# Tuning a minibinder against a cytochrome b561 protein

The target is a cytochrome b561 bacterial/Ni-hydrogenase domain-containing protein from Alphaproteobacteria.

Target sequence: MLTASRKDYGSIAKLFHWVLAIVILWQLFTGINLHGMEFSAQKAQFIWFHQVIGTLIFSLIALRLIWRFYNRPKFEDSLPKLHKWGSKIVHFLLYALCLWLPIQGSLMTWAGGFDVYLVGLIKVPALVAENKEMYPTFVSFHYTTAMALLSLTLIHIGAGLYHRFITKDAHGVWKRMAVSVQTSNLDK

Starting binder: LLALLAQAPTDPEAAREAARQIKAILKIWKKRPQEFAKKMVRKYVESKGGSSSEVKKALEKMDAEVDQNFESGMIRHILAPLGYHPDQ

Structure prediction before any mutation:
């Protein structure tokens, strides 16, 4: 009974991870397309929704980190220490970049002379004044950091796919993944 | 709002209040991308040396487009990363 409740929390965390992963990938692709688009009224509307989703990602990741601090995981893996170190570094960098990109986007938006609305609803007081000279630098920095996150995400996905497809224990790996919807999360 | 949604199946007044709050939120969401886009169009035209007349024309074109095609604009935004570009 208590074990089933804790396994249900593990399943919720895995669901949260996959939802965030899809939203982050969507955000990265929309950002790349916006960077390549010529200016238009339509582009301006797309920039608004990109900002809404970006602040949503920030809020969700912040909540996930707060929740993790209150509910420190007791289900430690027994993976080899080499894989554990690599996974920790990649996860730390993913969290850091996912929090930093929306902050960069907000700084860029304020430097351009526009307001930032958290999830399109709540105005966030500007921390940076309009600065036409710095605006192109903020844009370039935001795009470059987004490319770094994309690269890290591809590495993360590749490592996960390697584990899924290359391991000879496909039955055990697949079975644990299927059961983790109702139990504890084995990977992330 | 969440408390109202939880009560809505069994309380018709909670359901009506939840609907009013959702409608108010959607009205704000519909207006804000338009307001943001107008400001950005103005700044863009002015940055290219555009006159007040050119700014007014760009905003009038945008107002007509937004009033007519808000939902279509959202669909294009969703599909743009997939290479969808109608009439382009």
């Amino acid at each position: 009974m208590l074990t089933a409740s804790r396994k249900d929390y593990g399943s919720i965390a895995k669901l949260f991870h996959w939802v965030l992963a899809i939203v982050i990938l969507w955000q990265l692709f929309t950002g790349i397309n916006l960077h390549g688009m010529e200016f238009s009224a339509q582009k301006a509307q797309f920039i608004w929704f990109h900002q809404v989703i970006g602040t949503l990602i920030f809020s969700l990741i912040a909540l996930r980190l707060i929740w993790r601090f209150y509910n420190r995981p007791k289900f430690e893996d027994s993976l080899p220490k080499l894989h554990k170190w690599g996974s920790k570094i990649v996860h730390f960098l993913l969290y850091a970049l996912c929090l930093w990109l929306p902050i960069q986007g907000s700084l860029m938006t304020w430097a351009g002379g526009f307001d930032v609305y958290l999830v399109g609803l709540i105005k966030v007081p500007a921390l940076v004044a309009e600065n036409k000279e710095m605006y192109p630098t903020f844009v370039s920095f935001h795009y470059t950091t987004a490319m770094a996150l994309l690269s890290l995400t591809l590495i993360h996905i590749g490592a996960g796919l390697y584990h899924r497809f290359i391991t000879k224990d496909a039955h055990g790996v697949w079975k644990r993944m299927a059961v983790s919807v109702q139990t504890s999360n084995l990977d992330k | 709002l969440l408390a109202l949604l939880a009560q809505a199946p069994t309380d018709p007044e909670a359901a009506r209040e939840a609907a009013r709050q959702i409608k108010a939120i959607l009205k704000i969401w519909k207006k804000r991308p338009q307001e943001f886009a107008k400001k950005m169009v103005r700044k863009y035209v002015e940055s290219k040396g555009g006159s007040s007349s050119e700014v007014k024309k760009a905003l009038e074109k945008m107002d007509a487009e937004v009033d007519q095609n808000f939902e279509s604009g959202m669909i294009r935004h969703i599909l743009a990363p997939l290479g969808y570009h109608p009439d382009q």

Every structure and outcome here comes from computation, not from an assay.

## Round 1: A37D

Q: Ala37, in the binder's second helix, rests against target Ala44. Which label fits A37D: beneficial, detrimental, or neutral?

A: Detrimental, by prediction. The mutant cannot be placed reliably on the target, so its contacts are unknown. Aspartate plausibly brings a hard-to-bury charge into a snug, nonpolar spot. The starting design remains the baseline.

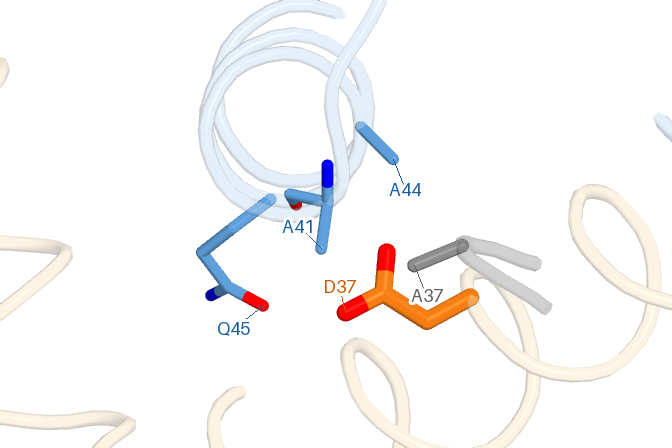
A37D near target Ala41, Ala44 and Gln45, with the old side chain gray, the new one orange and target residues blue. Throughout, dashed lines are the polar contacts of just the one model drawn; the description keeps to bonds found in a majority of the models.

## Round 2: M40Q

Q: Met40, on the same binder helix, nestles among target Phe39, Ala44, Ile47 and Phe114. May I ask whether M40Q is bad news for binding?

A: Yes, the prediction is bad news, and the baseline stays. No dependable bound arrangement emerges. Glutamine has roughly methionine's reach, but its amide probably finds few hydrogen-bond partners in this greasy pocket.

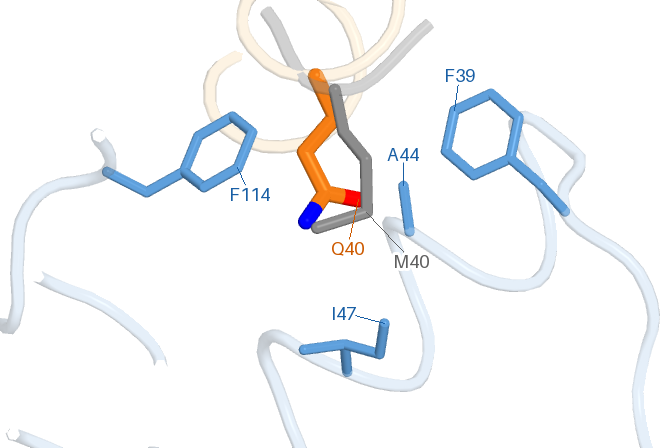
M40Q among target Phe39, Ala44, Ile47 and Phe114.

## Round 3: A80F

Q: Ala80, in the binder's fourth helix, has no lasting contact with the target. How would A80F change the interaction?

A: It is predicted to strengthen it greatly, and the mutant becomes the baseline. Phe80 reaches target Thr30, Asn33, Leu34, Met37 and Phe46, apparently covering a largely hydrophobic patch that alanine leaves open. Binder Asp67 and Ile78 also gain backbone hydrogen bonds to target Gln45 and Trp26, respectively.

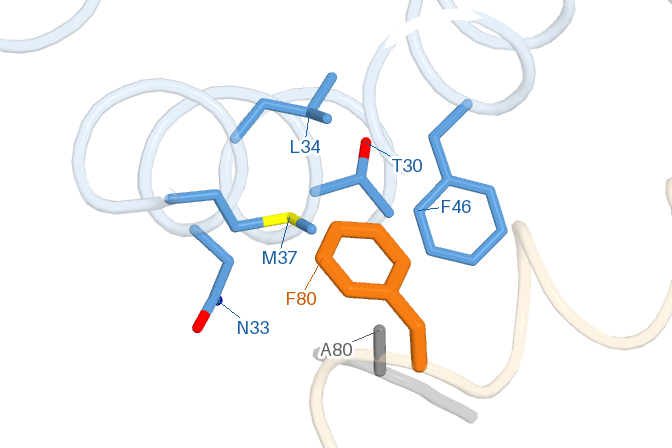
A80F with target Thr30, Asn33, Leu34, Met37 and Phe46.

## Round 4: P33D/H77P/Y84E

Q: Binder Pro33, in helix 2, touches target Trp48 and Phe49. Binder His77, in helix 4, meets target Phe46 and Phe49 and hydrogen-bonds to the His50 backbone. The binder's loop residue Tyr84 has no regular target partner. Is P33D/H77P/Y84E beneficial, detrimental, or neutral?

A: Detrimental, as computed, so none is kept. Asp33 hydrogen-bonds to target Gln45 but leaves Phe49, Pro77 retains only target Phe46, and Glu84 stays unengaged. A charge beside aromatic rings or a new proline in a helix could be responsible, but their effects cannot be separated.

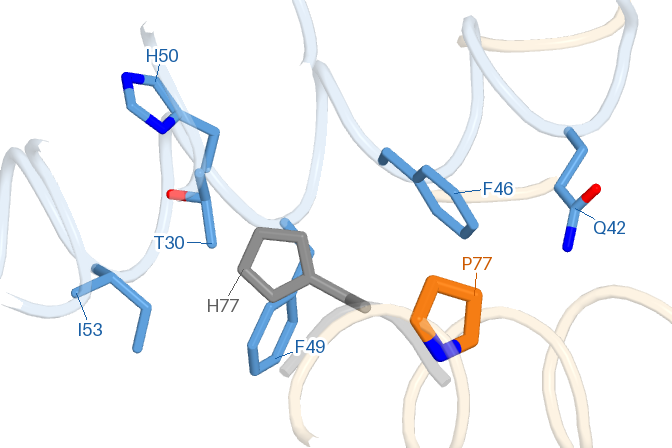
H77P with target Phe46, Phe49, His50 and their neighbours.

## Round 5: V41L/V66A/P81H

Q: In the binder, Val41 of helix 2 contacts target Phe39 and Ala41, loop residue Val66 contacts target Ala41 and Gln45, and Pro81 of helix 4 contacts target Thr30 and Asn33. Is V41L/V66A/P81H bad news?

A: Yes, predicted binding suffers, and the baseline holds. His81 spreads across target Trp26, Phe29, Thr30 and Leu34 and hydrogen-bonds to Asn33. However, binder Phe80 loses target Thr30 and Asn33, and both Leu41 and Ala66 lose target Ala41. Histidine may crowd its useful neighbour, though either valine replacement could also matter.

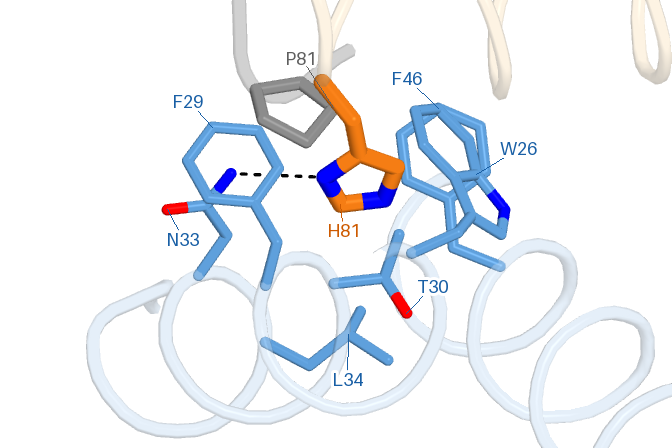
P81H with target Trp26, Phe29, Thr30, Asn33, Leu34 and Phe46.

## Round 6: G73V

Q: Gly73, in binder helix 4, only grazes target Gln45, Phe46 and Phe49. What would G73V do to the interaction?

A: It would strengthen it, according to the prediction, so Val73 joins the baseline. Valine settles against those same residues, probably filling a gap left by glycine's missing side chain. Target Gln45 also gains a hydrogen bond from binder Gln34 while losing its packing with binder Val66.

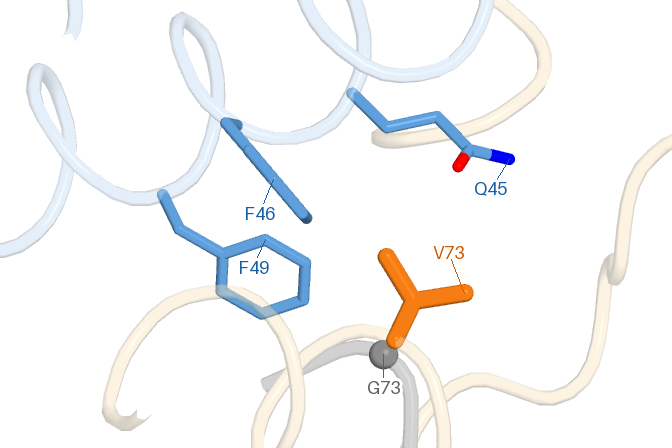
G73V beside target Gln45, Phe46 and Phe49.

## Round 7: P33M

Q: Binder Pro33 lies against target Trp48 and Phe49. Which label would you give P33M: beneficial, detrimental, or neutral?

A: Detrimental is the computed verdict, so proline stays. Met33 keeps both aromatic partners and adds target Gln45, which loses its hydrogen bond with binder Gln34 and its packing with binder Ala37. The longer side chain may displace interactions that compact proline permits.

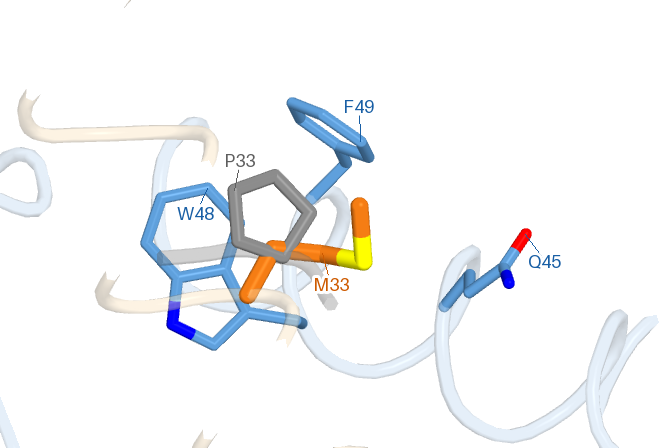
P33M beside target Gln45, Trp48 and Phe49.

## Round 8: M62L/D67L/R76A

Q: On the binder, Met62 in helix 3 touches target Ala41, loop residue Asp67 makes a backbone hydrogen bond to target Gln45, and Arg76 in helix 4 leans on target Phe46. Would you call M62L/D67L/R76A bad news?

A: Yes, it is bad news for modelled binding, and the set is dropped. Leu62 and Ala76 keep their partners, whereas Leu67 disengages. The salt bridge from binder Lys39 to target Asp115 also disappears. These polar losses may contribute, but no single mutation can be blamed.

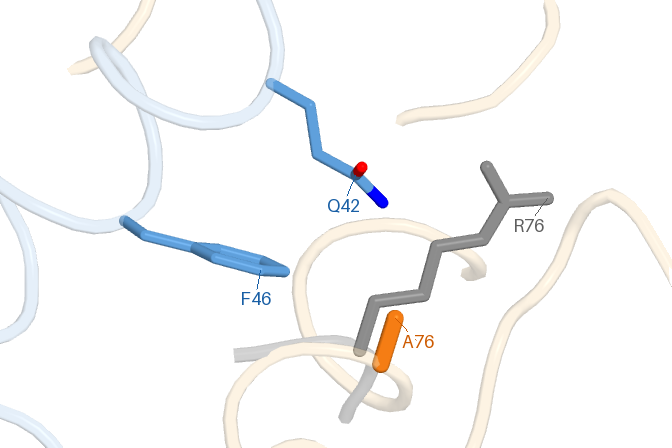
R76A near target Gln42 and Phe46.

## Round 9: R32F

Q: Arg32, in binder helix 2, lies along target Trp48 and Tyr117 and hydrogen-bonds to the backbone of target Gly120 and Leu121. How would R32F alter the interaction?

A: It is expected to weaken it sharply, so arginine remains. Phe32 still touches target Trp48, Tyr117 and Gly120, but the hydrogen bonds vanish. This site seems to need both parts of arginine: a stem for packing and a tip that donates hydrogen bonds.

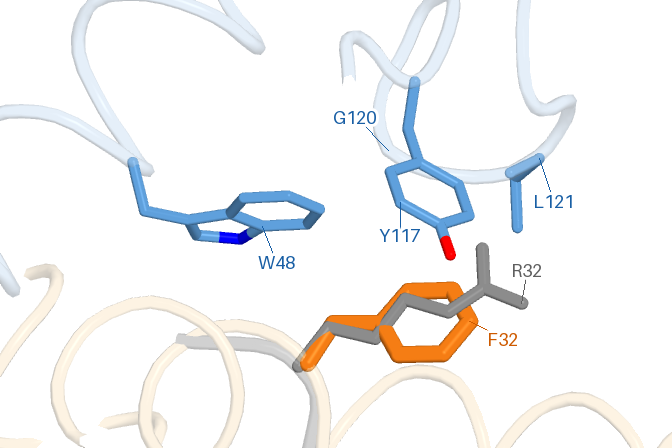
R32F with target Trp48, Tyr117, Gly120 and Leu121.

## Round 10: I78L

Q: Ile78, in binder helix 4, makes a backbone hydrogen bond to target Trp26. Is I78L beneficial, detrimental, or neutral?

A: Strongly detrimental in the prediction, leaving the baseline unchanged. Leu78 preserves that bond. Contacts shift elsewhere, with binder Phe80 losing target Thr30, for instance, but they do not clearly explain so large a penalty for so modest a swap.

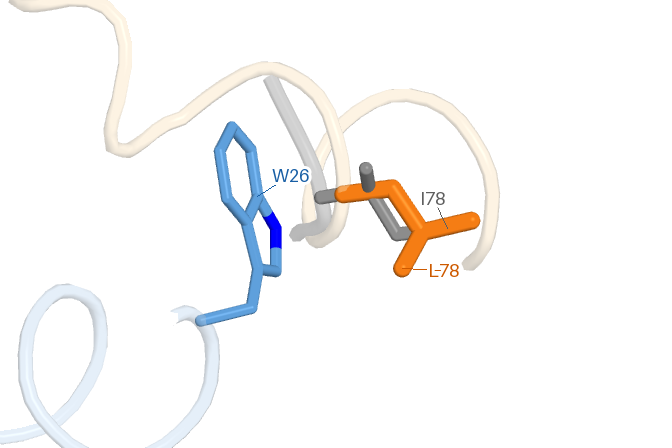
I78L beside target Trp26.

## Round 11: R76E

Q: Binder Arg76 rests on target Phe46. If you don't mind my asking, is R76E bad news?

A: Yes, very bad news for predicted binding, and it is discarded. Glu76 makes no persistent target contact, and binder Asp67 loses its bond to target Gln45. A negative carboxylate is probably a poor partner for an aromatic ring that both arginine and alanine can touch.

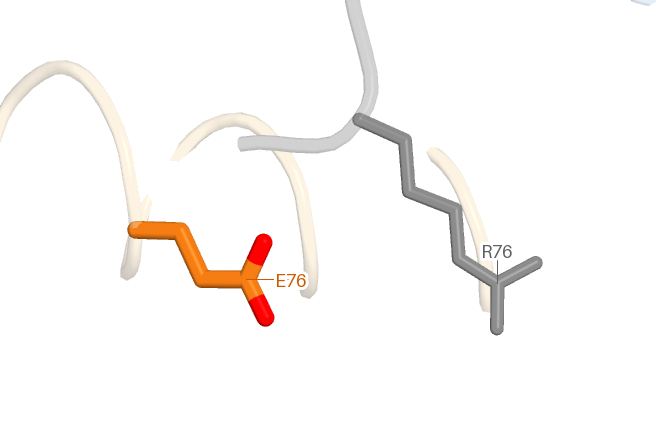
R76E, with the old binder overlaid on the new pose and no target residue near enough to draw.

## Round 12: V41I/H77Y/P81G

Q: Binder Val41 touches target Phe39 and Ala41, binder His77 touches target Phe46 and Phe49, and binder Pro81 touches target Phe29, Thr30 and Asn33. How would V41I/H77Y/P81G change the interaction?

A: It would strengthen it, as modelled, and all three mutations enter the baseline. Ile41 keeps valine's partners. Tyr77 holds both target phenylalanines, reaches target Trp26 and hydrogen-bonds to Thr30, while Gly81 merely brushes the surface. Glycine may make room for the larger ring, but the gain belongs to the combination.

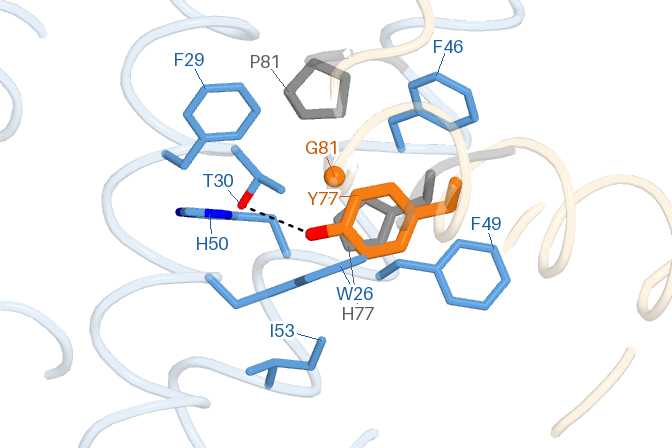
H77Y and P81G with target Trp26, Phe29, Thr30, Phe46, Phe49 and nearby residues.

## Round 13: I41V/Q68D/G83S

Q: Binder Ile41 sits against target Phe39 and Ala41, while the binder's loop residues Gln68 and Gly83 skim target Gln45 and Phe29, respectively. Which label suits I41V/Q68D/G83S: beneficial, detrimental, or neutral?

A: Detrimental, by computation, so the baseline stands. Val41 and Asp68 have the same partners as before, and Ser83 adds a backbone hydrogen bond to target Asn33. Binder Phe36 loses target Ala44, and binder Phe80 loses target Thr30. Lost packing may outweigh the polar gains, though the mutation responsible is unclear.

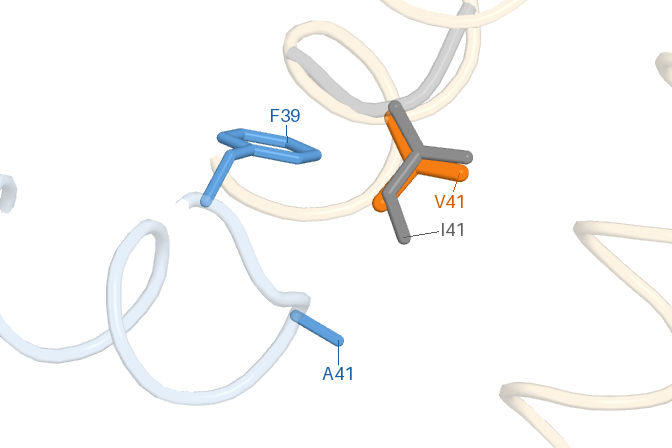
I41V beside target Phe39 and Ala41.

## Round 14: I78F

Q: In the current baseline, binder Ile78 presses against target Trp26. May I ask whether I78F is bad news?

A: No, it is predicted to be neither good nor bad, and isoleucine is retained. Phe78 meets the same tryptophan and finds no new partner, so the extra bulk seems to add little.

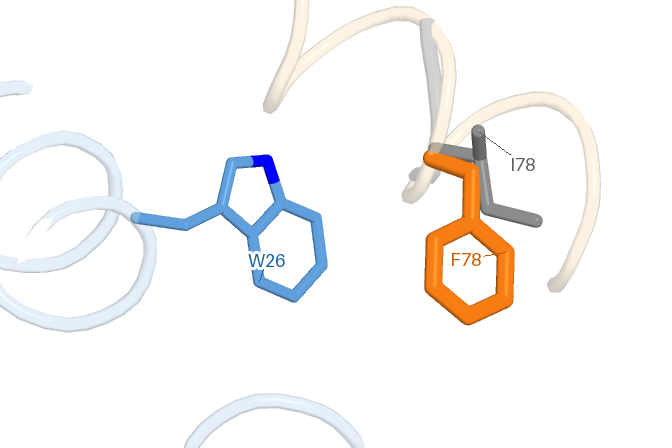
I78F beside target Trp26.

## Round 15: I78P

Q: With binder Ile78 still against target Trp26, how would I78P affect the interaction?

A: It would greatly weaken the modelled interaction, so it is not adopted. Pro78 trades packing on that tryptophan for a backbone hydrogen bond, and binder Gln34 and Asp67 lose their bonds to target Gln45. Proline lacks the amide hydrogen that helps hold a helix together, and may shift how the binder sits.

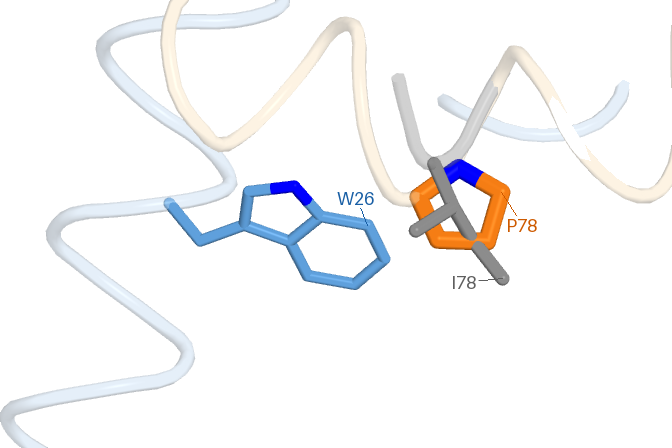
I78P beside target Trp26.

## What this target wants from a binder

The best design overall comes from round 12. It carries V41I/G73V/H77Y/A80F/P81G and is predicted to bind far better than the start, with a confidently modelled interface.

Final binder: LLALLAQAPTDPEAAREAARQIKAILKIWKKRPQEFAKKMIRKYVESKGGSSSEVKKALEKMDAEVDQNFESVMIRYILFGLGYHPDQ

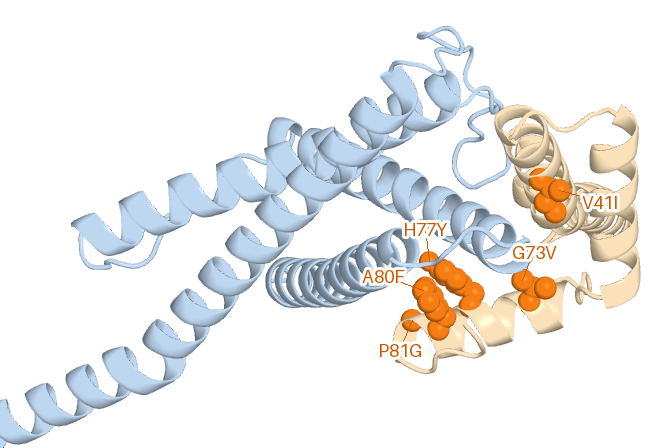
The final complex, with the target pale blue, the binder pale orange and side chains that differ from the start as orange spheres.

On binder helix 2, the predictions favor arginine at 32 for hydrogen bonds to the target backbone, compact residues at 33 and 37, and hydrophobic methionine at 40. Binder Trp29 and Phe36 supply further aromatic packing, though neither is tested.

On binder helix 4, they favor covering the target's nonpolar surface around Leu34, Met37, Phe46 and Phe49. Phenylalanine at binder position 80 brings the largest gain, and valine at 73 adds another. Tyr77 and Gly81 are favored as a set with Ile41. Arginine suits position 76, while 78 accepts isoleucine or phenylalanine.

The predictions disfavor acidic side chains at binder positions 37 and 76, glutamine at 40, methionine at 33, phenylalanine at 32, and leucine or proline at 78. Added bulk appears most useful where it fills empty space while leaving its neighbours' main interactions intact.